Side-chain swaps in an antibody Fv against a cysteine-rich CPCC domain protein

The target is a cysteine-rich CPCC domain-containing protein from Enterobacterales.

Target sequence: MIEKRSCLLPLEVGCAACHYLVFKDKKESFFEICPVCGWQNDGTKGNEYSGCNHSSMNDYRQTEDFEKNCLANSTFYIKSP

Starting Fv, with the heavy (H:) and light (L:) chains each numbered sequentially: VH: QVQLQESGPGLVKPSETLSLTCTVSGFTDTYSLIHWVRQAPGKGLEWLGVIFDPEIIHYNTPFTSRLTISVDTSKNQFSLKLSSVTAADTAVYYCARTDRSLDTHWGQGTLVTVSS VL: EIVLTQSPDFQSVTPKEKVTITCRASQSVINLLHWYQQKPDQSPKLLIKHASELMSGIPSRFSGSGSGTDFTLTINSLEAEDAATYYCQQMYTARSTFGQGTKLEIK

Structure prediction before any mutation:
Amino acid sequence: MIEKRSCLLPLEVGCAACHYLVFKDKKESFFEICPVCGWQNDGTKGNEYSGCNHSSMNDYRQTEDFEKNCLANSTFYIKSP
Amino acid sequence: QVQLQESGPGLVKPSETLSLTCTVSGFTDTYSLIHWVRQAPGKGLEWLGVIFDPEIIHYNTPFTSRLTISVDTSKNQFSLKLSSVTAADTAVYYCARTDRSLDTHWGQGTLVTVSS
Amino acid sequence: EIVLTQSPDFQSVTPKEKVTITCRASQSVINLLHWYQQKPDQSPKLLIKHASELMSGIPSRFSGSGSGTDFTLTINSLEAEDAATYYCQQMYTARSTFGQGTKLEIK
Repeated sequence: MIEKRSCLLPLEVGCAACHYLVFKDKKESFFEICPVCGWQNDGTKGNEYSGCNHSSMNDYRQTEDFEKNCLANSTFYIKSP
Repeated sequence: QVQLQESGPGLVKPSETLSLTCTVSGFTDTYSLIHWVRQAPGKGLEWLGVIFDPEIIHYNTPFTSRLTISVDTSKNQFSLKLSSVTAADTAVYYCARTDRSLDTHWGQGTLVTVSS
Repeated sequence: EIVLTQSPDFQSVTPKEKVTITCRASQSVINLLHWYQQKPDQSPKLLIKHASELMSGIPSRFSGSGSGTDFTLTINSLEAEDAATYYCQQMYTARSTFGQGTKLEIK
């Protein structure tokens, strides 16, 4: 029996901006930059200005950069419903 | 105006627990990162940890076994406890609040001396 | 852990001269690097956020530059009141770190 590979644990937590499952858990997702869309998950809510992102999340989701990042980087990730 | 005030005993005996409180006032925004930072005499700033809410707390790696950061939301008070202290834990302890715009306000700091 | 290394550790400087302090990160922090000033017996004071954004009320002789791993704080015409210790800080991750500090003294 092959031992379970701990480095392959499922990604169960979605990025707040793009909802792709990119993080192992909620605590370790805090302040992490999403590898798909590039949003830094700093705990700001959708319409709140985020200083580290220079934008609100809702505004960022409407940019061409957001769309291009998701298209380019989402291939190996599952999007949360 | 945002104001932070650290408080606690200035003298702690070796092997005991250092316990500090940070009282934060003058903010209306629900978003707060509360940092604890210390500075040994003549030394640099050492980041200890941060609390975003009661469930999201991160510690500087060397302190994970001895350090507890918490909040009492009913009193708007943030706490730091450092167990098993030695003379190396003698420092000025600061709390600081970072808002969502990354503006950061610091308390004036409190000196804690670890001595018999 | 992201290690920030400042250079120099100490510099004795003449008023009105240009001072440059560097901060090197052990991995990219993009532009999520901040600069603090600390005078003796005072709390740290945020000078610059995001590598180059000067905080309100900070004199324009202070500026910051860099991205990725290499960052610079510049004081373009040193004043006597600028004698202090300067720290860089990264907030790229939730576990923030400070550089070891650079102490500036007046000759």

Every structure and effect described here rests on a computed prediction of the interface, not on measurement.

Step 1. Two swaps are made in the starting design, our first incumbent: L:Val29 to Ile in CDR-L1 and L:Glu53 to Thr in CDR-L2. The valine has no stable contact with the target, and the glutamate only grazes target His54. The variant ranks about level with the incumbent, and neither swap is kept. Neither new side chain settles against the target, so these positions probably lie too far out for such changes to matter.

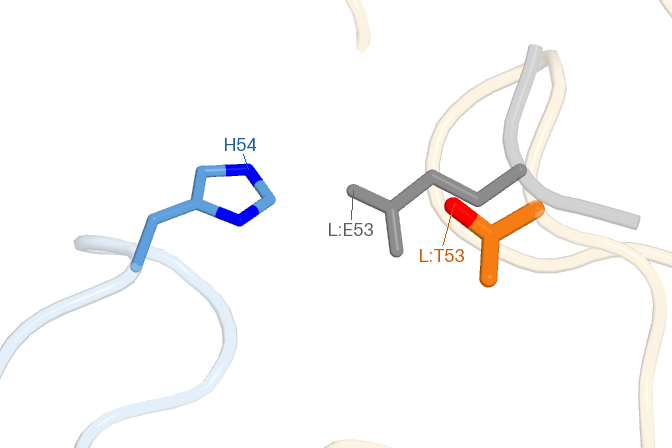
L:Glu53 to Thr beside target His54, with the old side chain in gray, the new one in orange and the target in blue. The close-ups each come from a single predicted structure, whose polar contacts are dashed; only those that persist from model to model count as bonds in the text.

Step 2. The swap is H:Tyr31 to Phe in CDR-H1. The tyrosine lies along the target loop of Asp42, Gly43 and Thr44 and hydrogen-bonds to the backbone of Asp42. In silico, the variant underperforms by a wide margin and is set aside. The model cannot place it on the target with confidence, leaving no new contacts to read. Since phenylalanine lacks only the hydroxyl, that group's hydrogen bond is probably what anchors the ring on this loop.

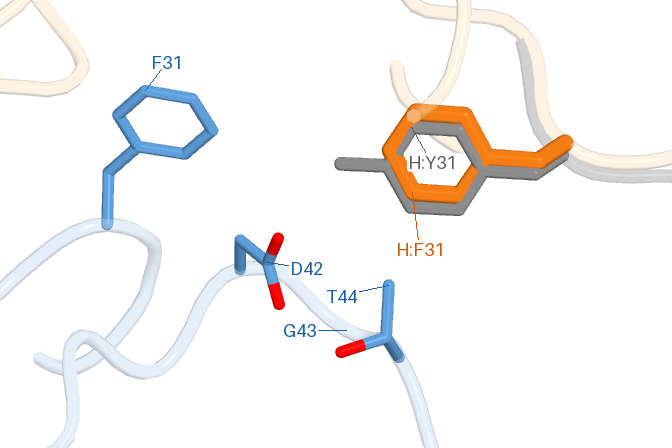
H:Tyr31 to Phe, with target Phe31, Asp42, Gly43 and Thr44.

Step 3. In CDR-H2, H:Phe52 to Gly removes a ring that rests against the target loop residues Phe30 and Gly43. This design ranks far worse, and the incumbent stays. No reliable binding geometry emerges. Glycine presumably leaves a gap where the ring covered nonpolar surface, and it may also loosen the CDR.

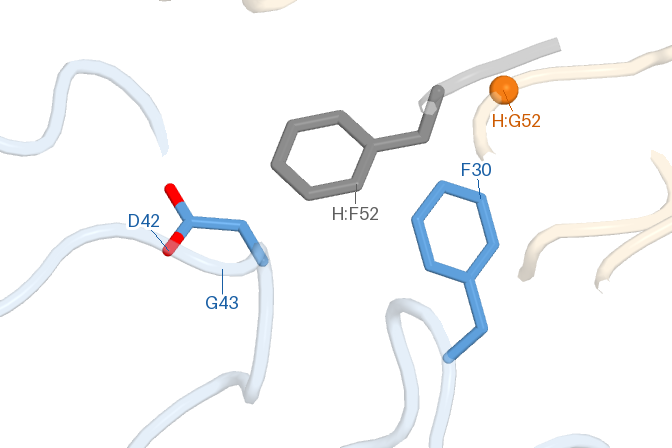
H:Phe52 to Gly, with target Phe30, Asp42 and Gly43.

Step 4. H:Phe52 to Asp puts a short acid in place of the same ring, next to target Phe30 and Gly43. By the model, the variant is much less likely to bind, so it is dropped. Its placement is uncertain, but a carboxylate is costly to bury against an aromatic ring, and nearby target Asp42 may repel it.

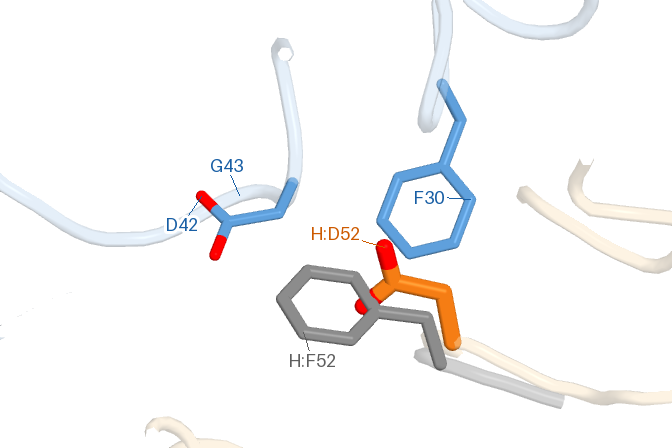
H:Phe52 to Asp, overlaid on the incumbent's pose, with target Phe30, Asp42 and Gly43.

Step 5. Three swaps come together: H:His58 to Phe in CDR-H2, L:His50 to Trp in CDR-L2 and L:Ala94 to Tyr in CDR-L3. H:His58 touches target Lys27 and Glu28 and hydrogen-bonds to the Lys27 backbone. L:His50 sits against target Gly51, Cys52 and His54, with hydrogen bonds to His54 and the Gly51 backbone, while L:Ala94 just brushes target Phe30 and Phe31. The combination ranks far below the incumbent and is discarded. It yields no trustworthy complex. Lost histidine hydrogen bonds or crowding by larger rings could be responsible, but no one swap can be blamed.

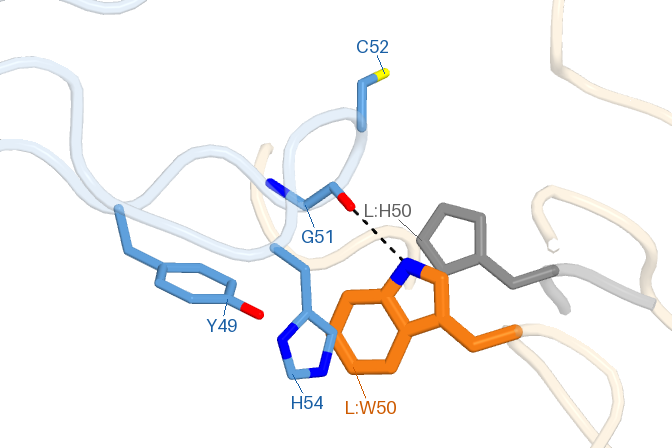
L:His50 to Trp, with target Tyr49, Gly51, Cys52 and His54.

Step 6. H:Leu33 to Phe changes a CDR-H1 residue that nestles against target Phe30 and Phe31. The variant underperforms badly in silico, and leucine is retained. With no dependable structure to inspect, the likely explanation is shape: both side chains are hydrophobic, but a rigid ring may not fit where the smaller, branched leucine does.

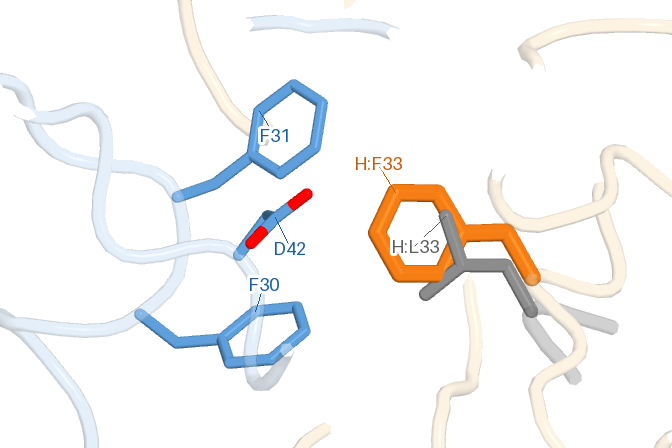
H:Leu33 to Phe, with target Phe30, Phe31 and Asp42.

Step 7. H:Phe52 to Arg offers target Phe30 and Gly43 a long, positively charged side chain in place of the ring. The ranking is far worse, so the incumbent holds. Again the model finds no convincing arrangement. Although arginine can stack on aromatic rings, both charges have now fared poorly here, which suggests that the site needs nonpolar bulk.

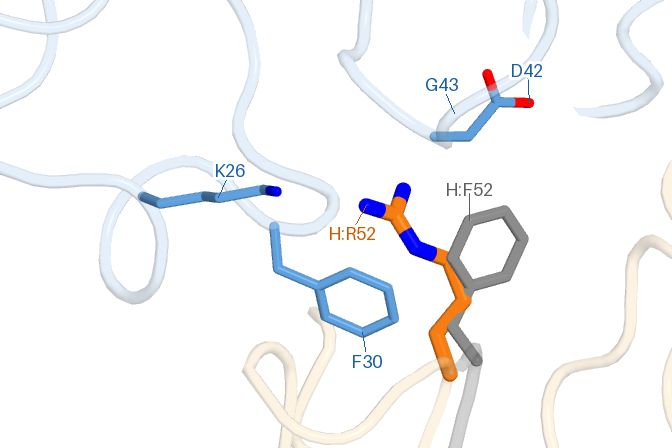
H:Phe52 to Arg, with target Lys26, Phe30, Asp42 and Gly43.

Step 8. The swap is L:Tyr92 to Arg in CDR-L3. The tyrosine leans on target Ile33, and its backbone hydrogen-bonds to target Gln40, both strand residues. This variant ranks better and becomes the incumbent. Arginine keeps both interactions, while a hydrogen bond from the H:Ile57 backbone to target Lys27 disappears. The contacts do not explain the gain, though a flexible polar side chain may suit this spot better than a ring.

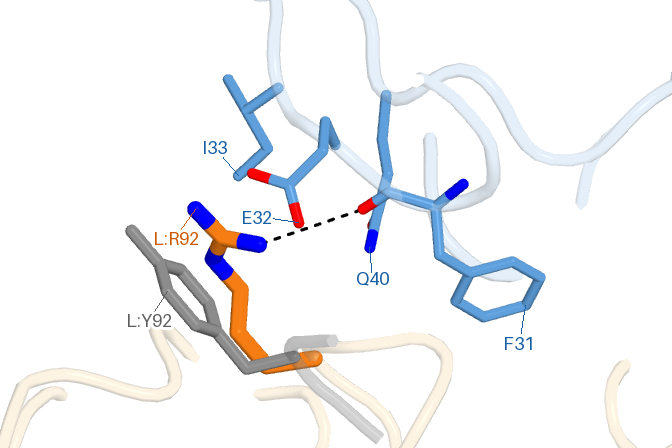
L:Tyr92 to Arg, with target Phe31, Glu32, Ile33 and Gln40.

Step 9. H:Ile56 to Val and H:His58 to Trp, both in CDR-H2, are combined with L:Arg92 to His. In the incumbent, H:Ile56 touches target Phe30, H:His58 rests on target Lys27 and bonds to its backbone, and L:Arg92 meets target Ile33 and Gln40. The model rates the result much less likely to bind, and none of the swaps is carried forward. H:Val56 reaches target Lys26 as well as Phe30, H:Trp58 lies on target Lys27 and Glu28 without the hydrogen bond, and L:His92 keeps only its backbone bond to Gln40. H:Arg100 also loses its bond to the target Tyr49 backbone. These losses may outweigh new salt bridges from H:Asp53 to target Lys26 and from H:Arg100 to target Glu48, though the swaps cannot be judged separately.

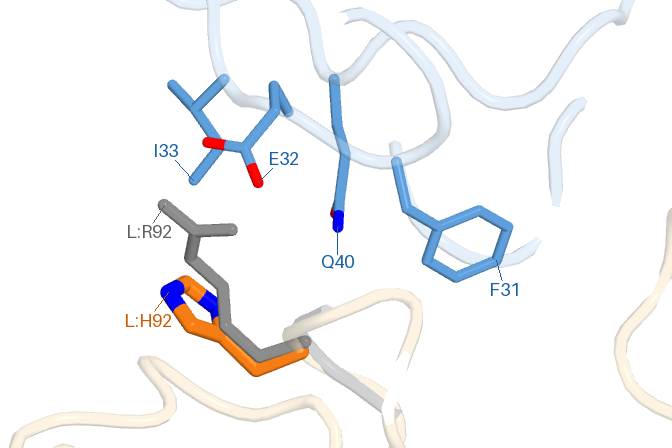
L:Arg92 to His, with target Phe31, Glu32, Ile33 and Gln40.

Step 10. Two neighbors in CDR-H3 change: H:Ser101 to Tyr and H:Leu102 to Met. The serine only skims target Tyr49 and Gly51, and the leucine sits on the helical target residues Gly51 and Cys52. The pair outperforms the incumbent in silico and replaces it. H:Tyr101 now lies against target Tyr49, and H:Met102 keeps the leucine's contacts while extending to target Phe31. The added packing, from either swap or both, plausibly offsets two costs: L:His50 loses its bond to the target Gly51 backbone, and H:Asp29 comes close to the like charge of target Glu48.

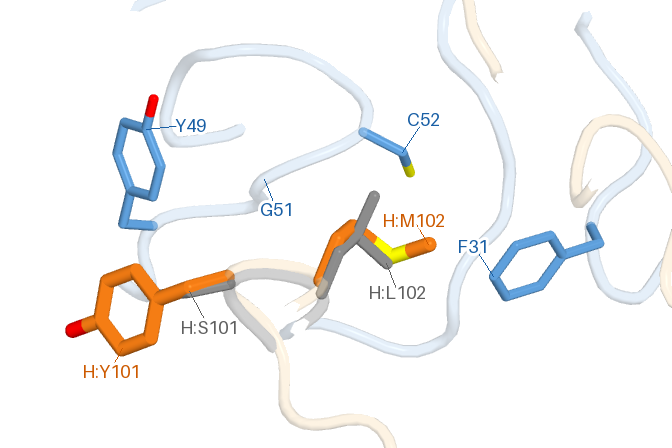
H:Ser101 to Tyr and H:Leu102 to Met, with target Phe31, Tyr49, Gly51 and Cys52.

Step 11. L:Asn31 to Asp in CDR-L1 joins L:Met91 to Leu and L:Arg92 to Lys in CDR-L3. The asparagine grazes target His54, the methionine lightly touches target Phe31 and Gln40, and the arginine contacts target Ile33 and Gln40. By the model this design is more likely to bind, and it takes over as incumbent. L:Asp31 hydrogen-bonds to target His54, and L:His50 regains its bond to the target Gly51 backbone. L:Leu91 just brushes target Phe31, and H:Met102 no longer rests on that ring. L:Lys92 keeps the backbone bond to Gln40 but leaves Ile33. A carboxylate is a good partner for histidine, so the hydrogen bonds may explain the gain, but no swap is tested alone.

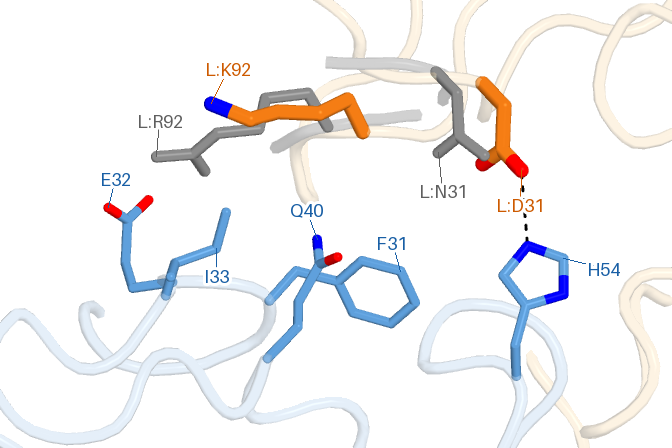
L:Arg92 to Lys and L:Asn31 to Asp, with target Phe31, Glu32, Ile33, Gln40 and His54.

Step 12. H:Phe52 to Leu exchanges the ring on target Phe30 and Gly43 for an aliphatic side chain. The variant ranks worse, and phenylalanine stays. Leucine holds Phe30 but misses Gly43. Elsewhere, H:Ile56 picks up target Lys26 and L:Ala94 settles on target Phe30, while target Glu28 loses both its contact with H:His58 and its salt bridge to L:Arg95. The penalty is milder than those of Gly, Asp and Arg in the earlier incumbent, suggesting that nonpolar bulk does part of the job and the broad ring does the rest.

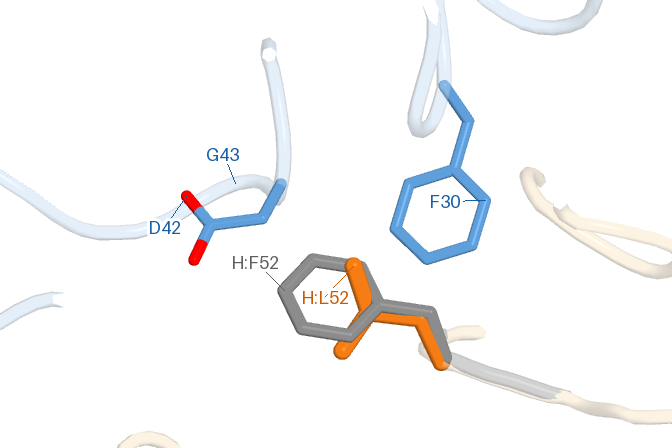
H:Phe52 to Leu, with target Phe30, Asp42 and Gly43.

Step 13. The swap is H:Arg100 to Tyr in CDR-H3. The arginine stretches across target Thr44 and Glu48, hydrogen-bonds to the target Tyr49 backbone, and shares a backbone-to-backbone bond with target Gly51. Tyrosine underperforms in silico and is not adopted. Of those contacts only the Gly51 bond survives, and elsewhere H:Ile56 gains target Lys26 as H:His58 loses target Glu28. A stiff ring probably cannot follow this loop as the long, flexible arginine does.

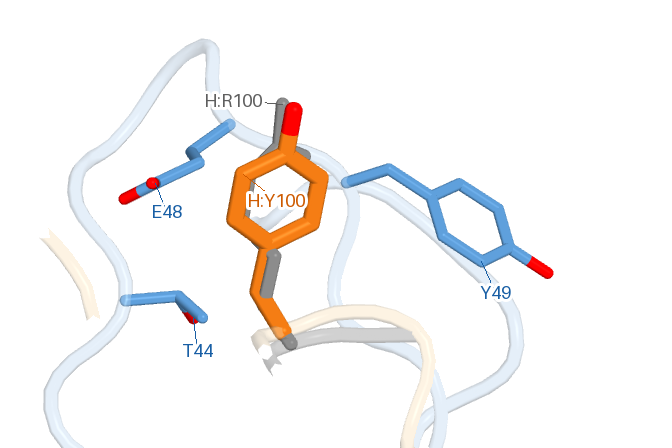
H:Arg100 to Tyr, with target Thr44, Glu48 and Tyr49.

Step 14. L:Lys92 to Gln removes the charge from a residue whose contact is a backbone hydrogen bond to target Gln40. The ranking is essentially unchanged, and the incumbent keeps its lysine. Glutamine makes the same bond, which needs no particular side chain. Positive charge therefore seems dispensable here, a caution against crediting it for the gain in step 8.

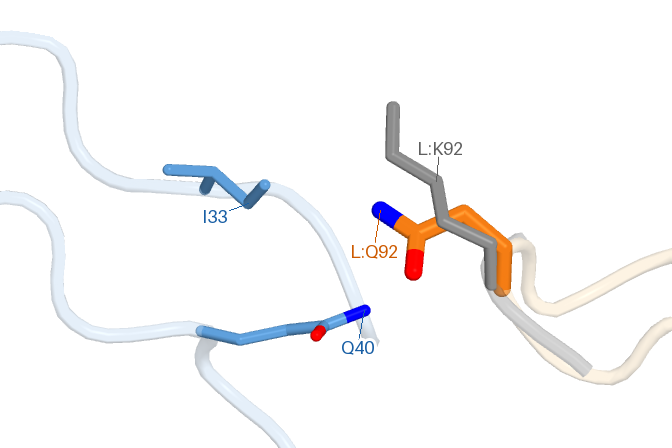
L:Lys92 to Gln, with target Ile33 and Gln40.

Step 15. H:Arg100 to Ala is paired with L:Ala94 to Trp. The arginine engages target Thr44, Glu48, Tyr49 and Gly51, whereas L:Ala94 scarcely reaches target Phe30 and Phe31. The model finds this variant less likely to bind, so the incumbent stands. L:Trp94 lies against target Phe30, but H:Ala100 keeps only the backbone bond to Gly51, and target Glu28 parts from H:His58 and L:Arg95. H:Asp29 is no longer close to target Glu48, yet that relief and the new packing apparently fall short of the losses. A cost for removing arginine would agree with step 13, although the tryptophan may also contribute.

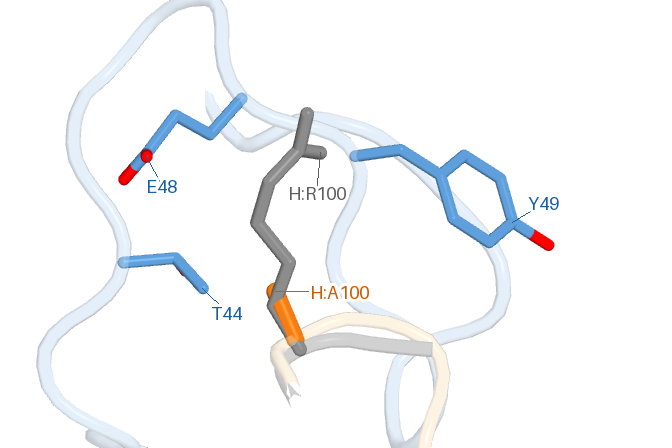
H:Arg100 to Ala, with target Thr44, Glu48 and Tyr49.

The best design overall is the incumbent from step 11, which ranks far better than the start and has a confidently predicted interface. It carries H:Ser101 to Tyr, H:Leu102 to Met, L:Asn31 to Asp, L:Met91 to Leu and L:Tyr92 to Lys.

Final sequence: VH: QVQLQESGPGLVKPSETLSLTCTVSGFTDTYSLIHWVRQAPGKGLEWLGVIFDPEIIHYNTPFTSRLTISVDTSKNQFSLKLSSVTAADTAVYYCARTDRYMDTHWGQGTLVTVSS VL: EIVLTQSPDFQSVTPKEKVTITCRASQSVIDLLHWYQQKPDQSPKLLIKHASELMSGIPSRFSGSGSGTDFTLTINSLEAEDAATYYCQQLKTARSTFGQGTKLEIK

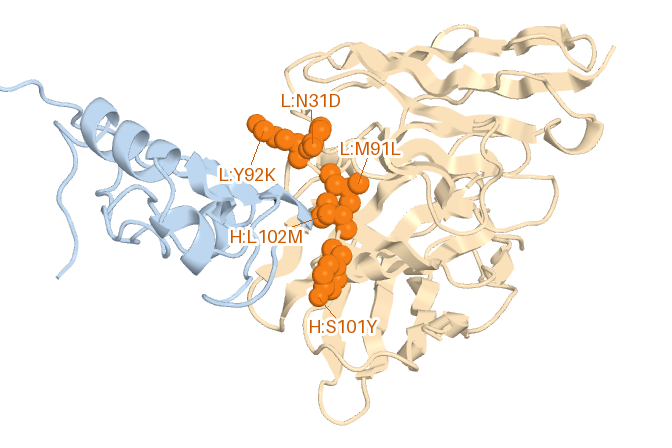
The whole final complex, with the target in pale blue, the binder in pale orange and the side chains that differ from the start as orange spheres.

For this target, the predictions favor a heavy chain that fits closely around target Phe30, Phe31 and the loop from Asp42 to Thr44. That means phenylalanine at H:52, leucine rather than a ring at H:33, and tyrosine with its hydroxyl at H:31. They also favor arginine at H:100, spanning target Thr44 and Glu48 to reach the Tyr49 backbone.

Other preferences rest on grouped swaps and are less certain. The higher-ranked designs place tyrosine at H:101 against target Tyr49, methionine at H:102 over target Gly51 and Cys52, and aspartate at L:31 beside target His54. They retain the hydrogen-bonding histidines at H:58 and L:50, along with the salt bridge from L:Arg95 to target Glu28. L:92 appears to work mainly through its backbone, with lysine and glutamine serving about equally.

The predictions argue against charged or smaller residues at H:52, against replacing the interface histidines with bulkier rings, at least in the combinations tried, and against trading hydrogen bonds to the target's backbone for extra bulk or salt bridges.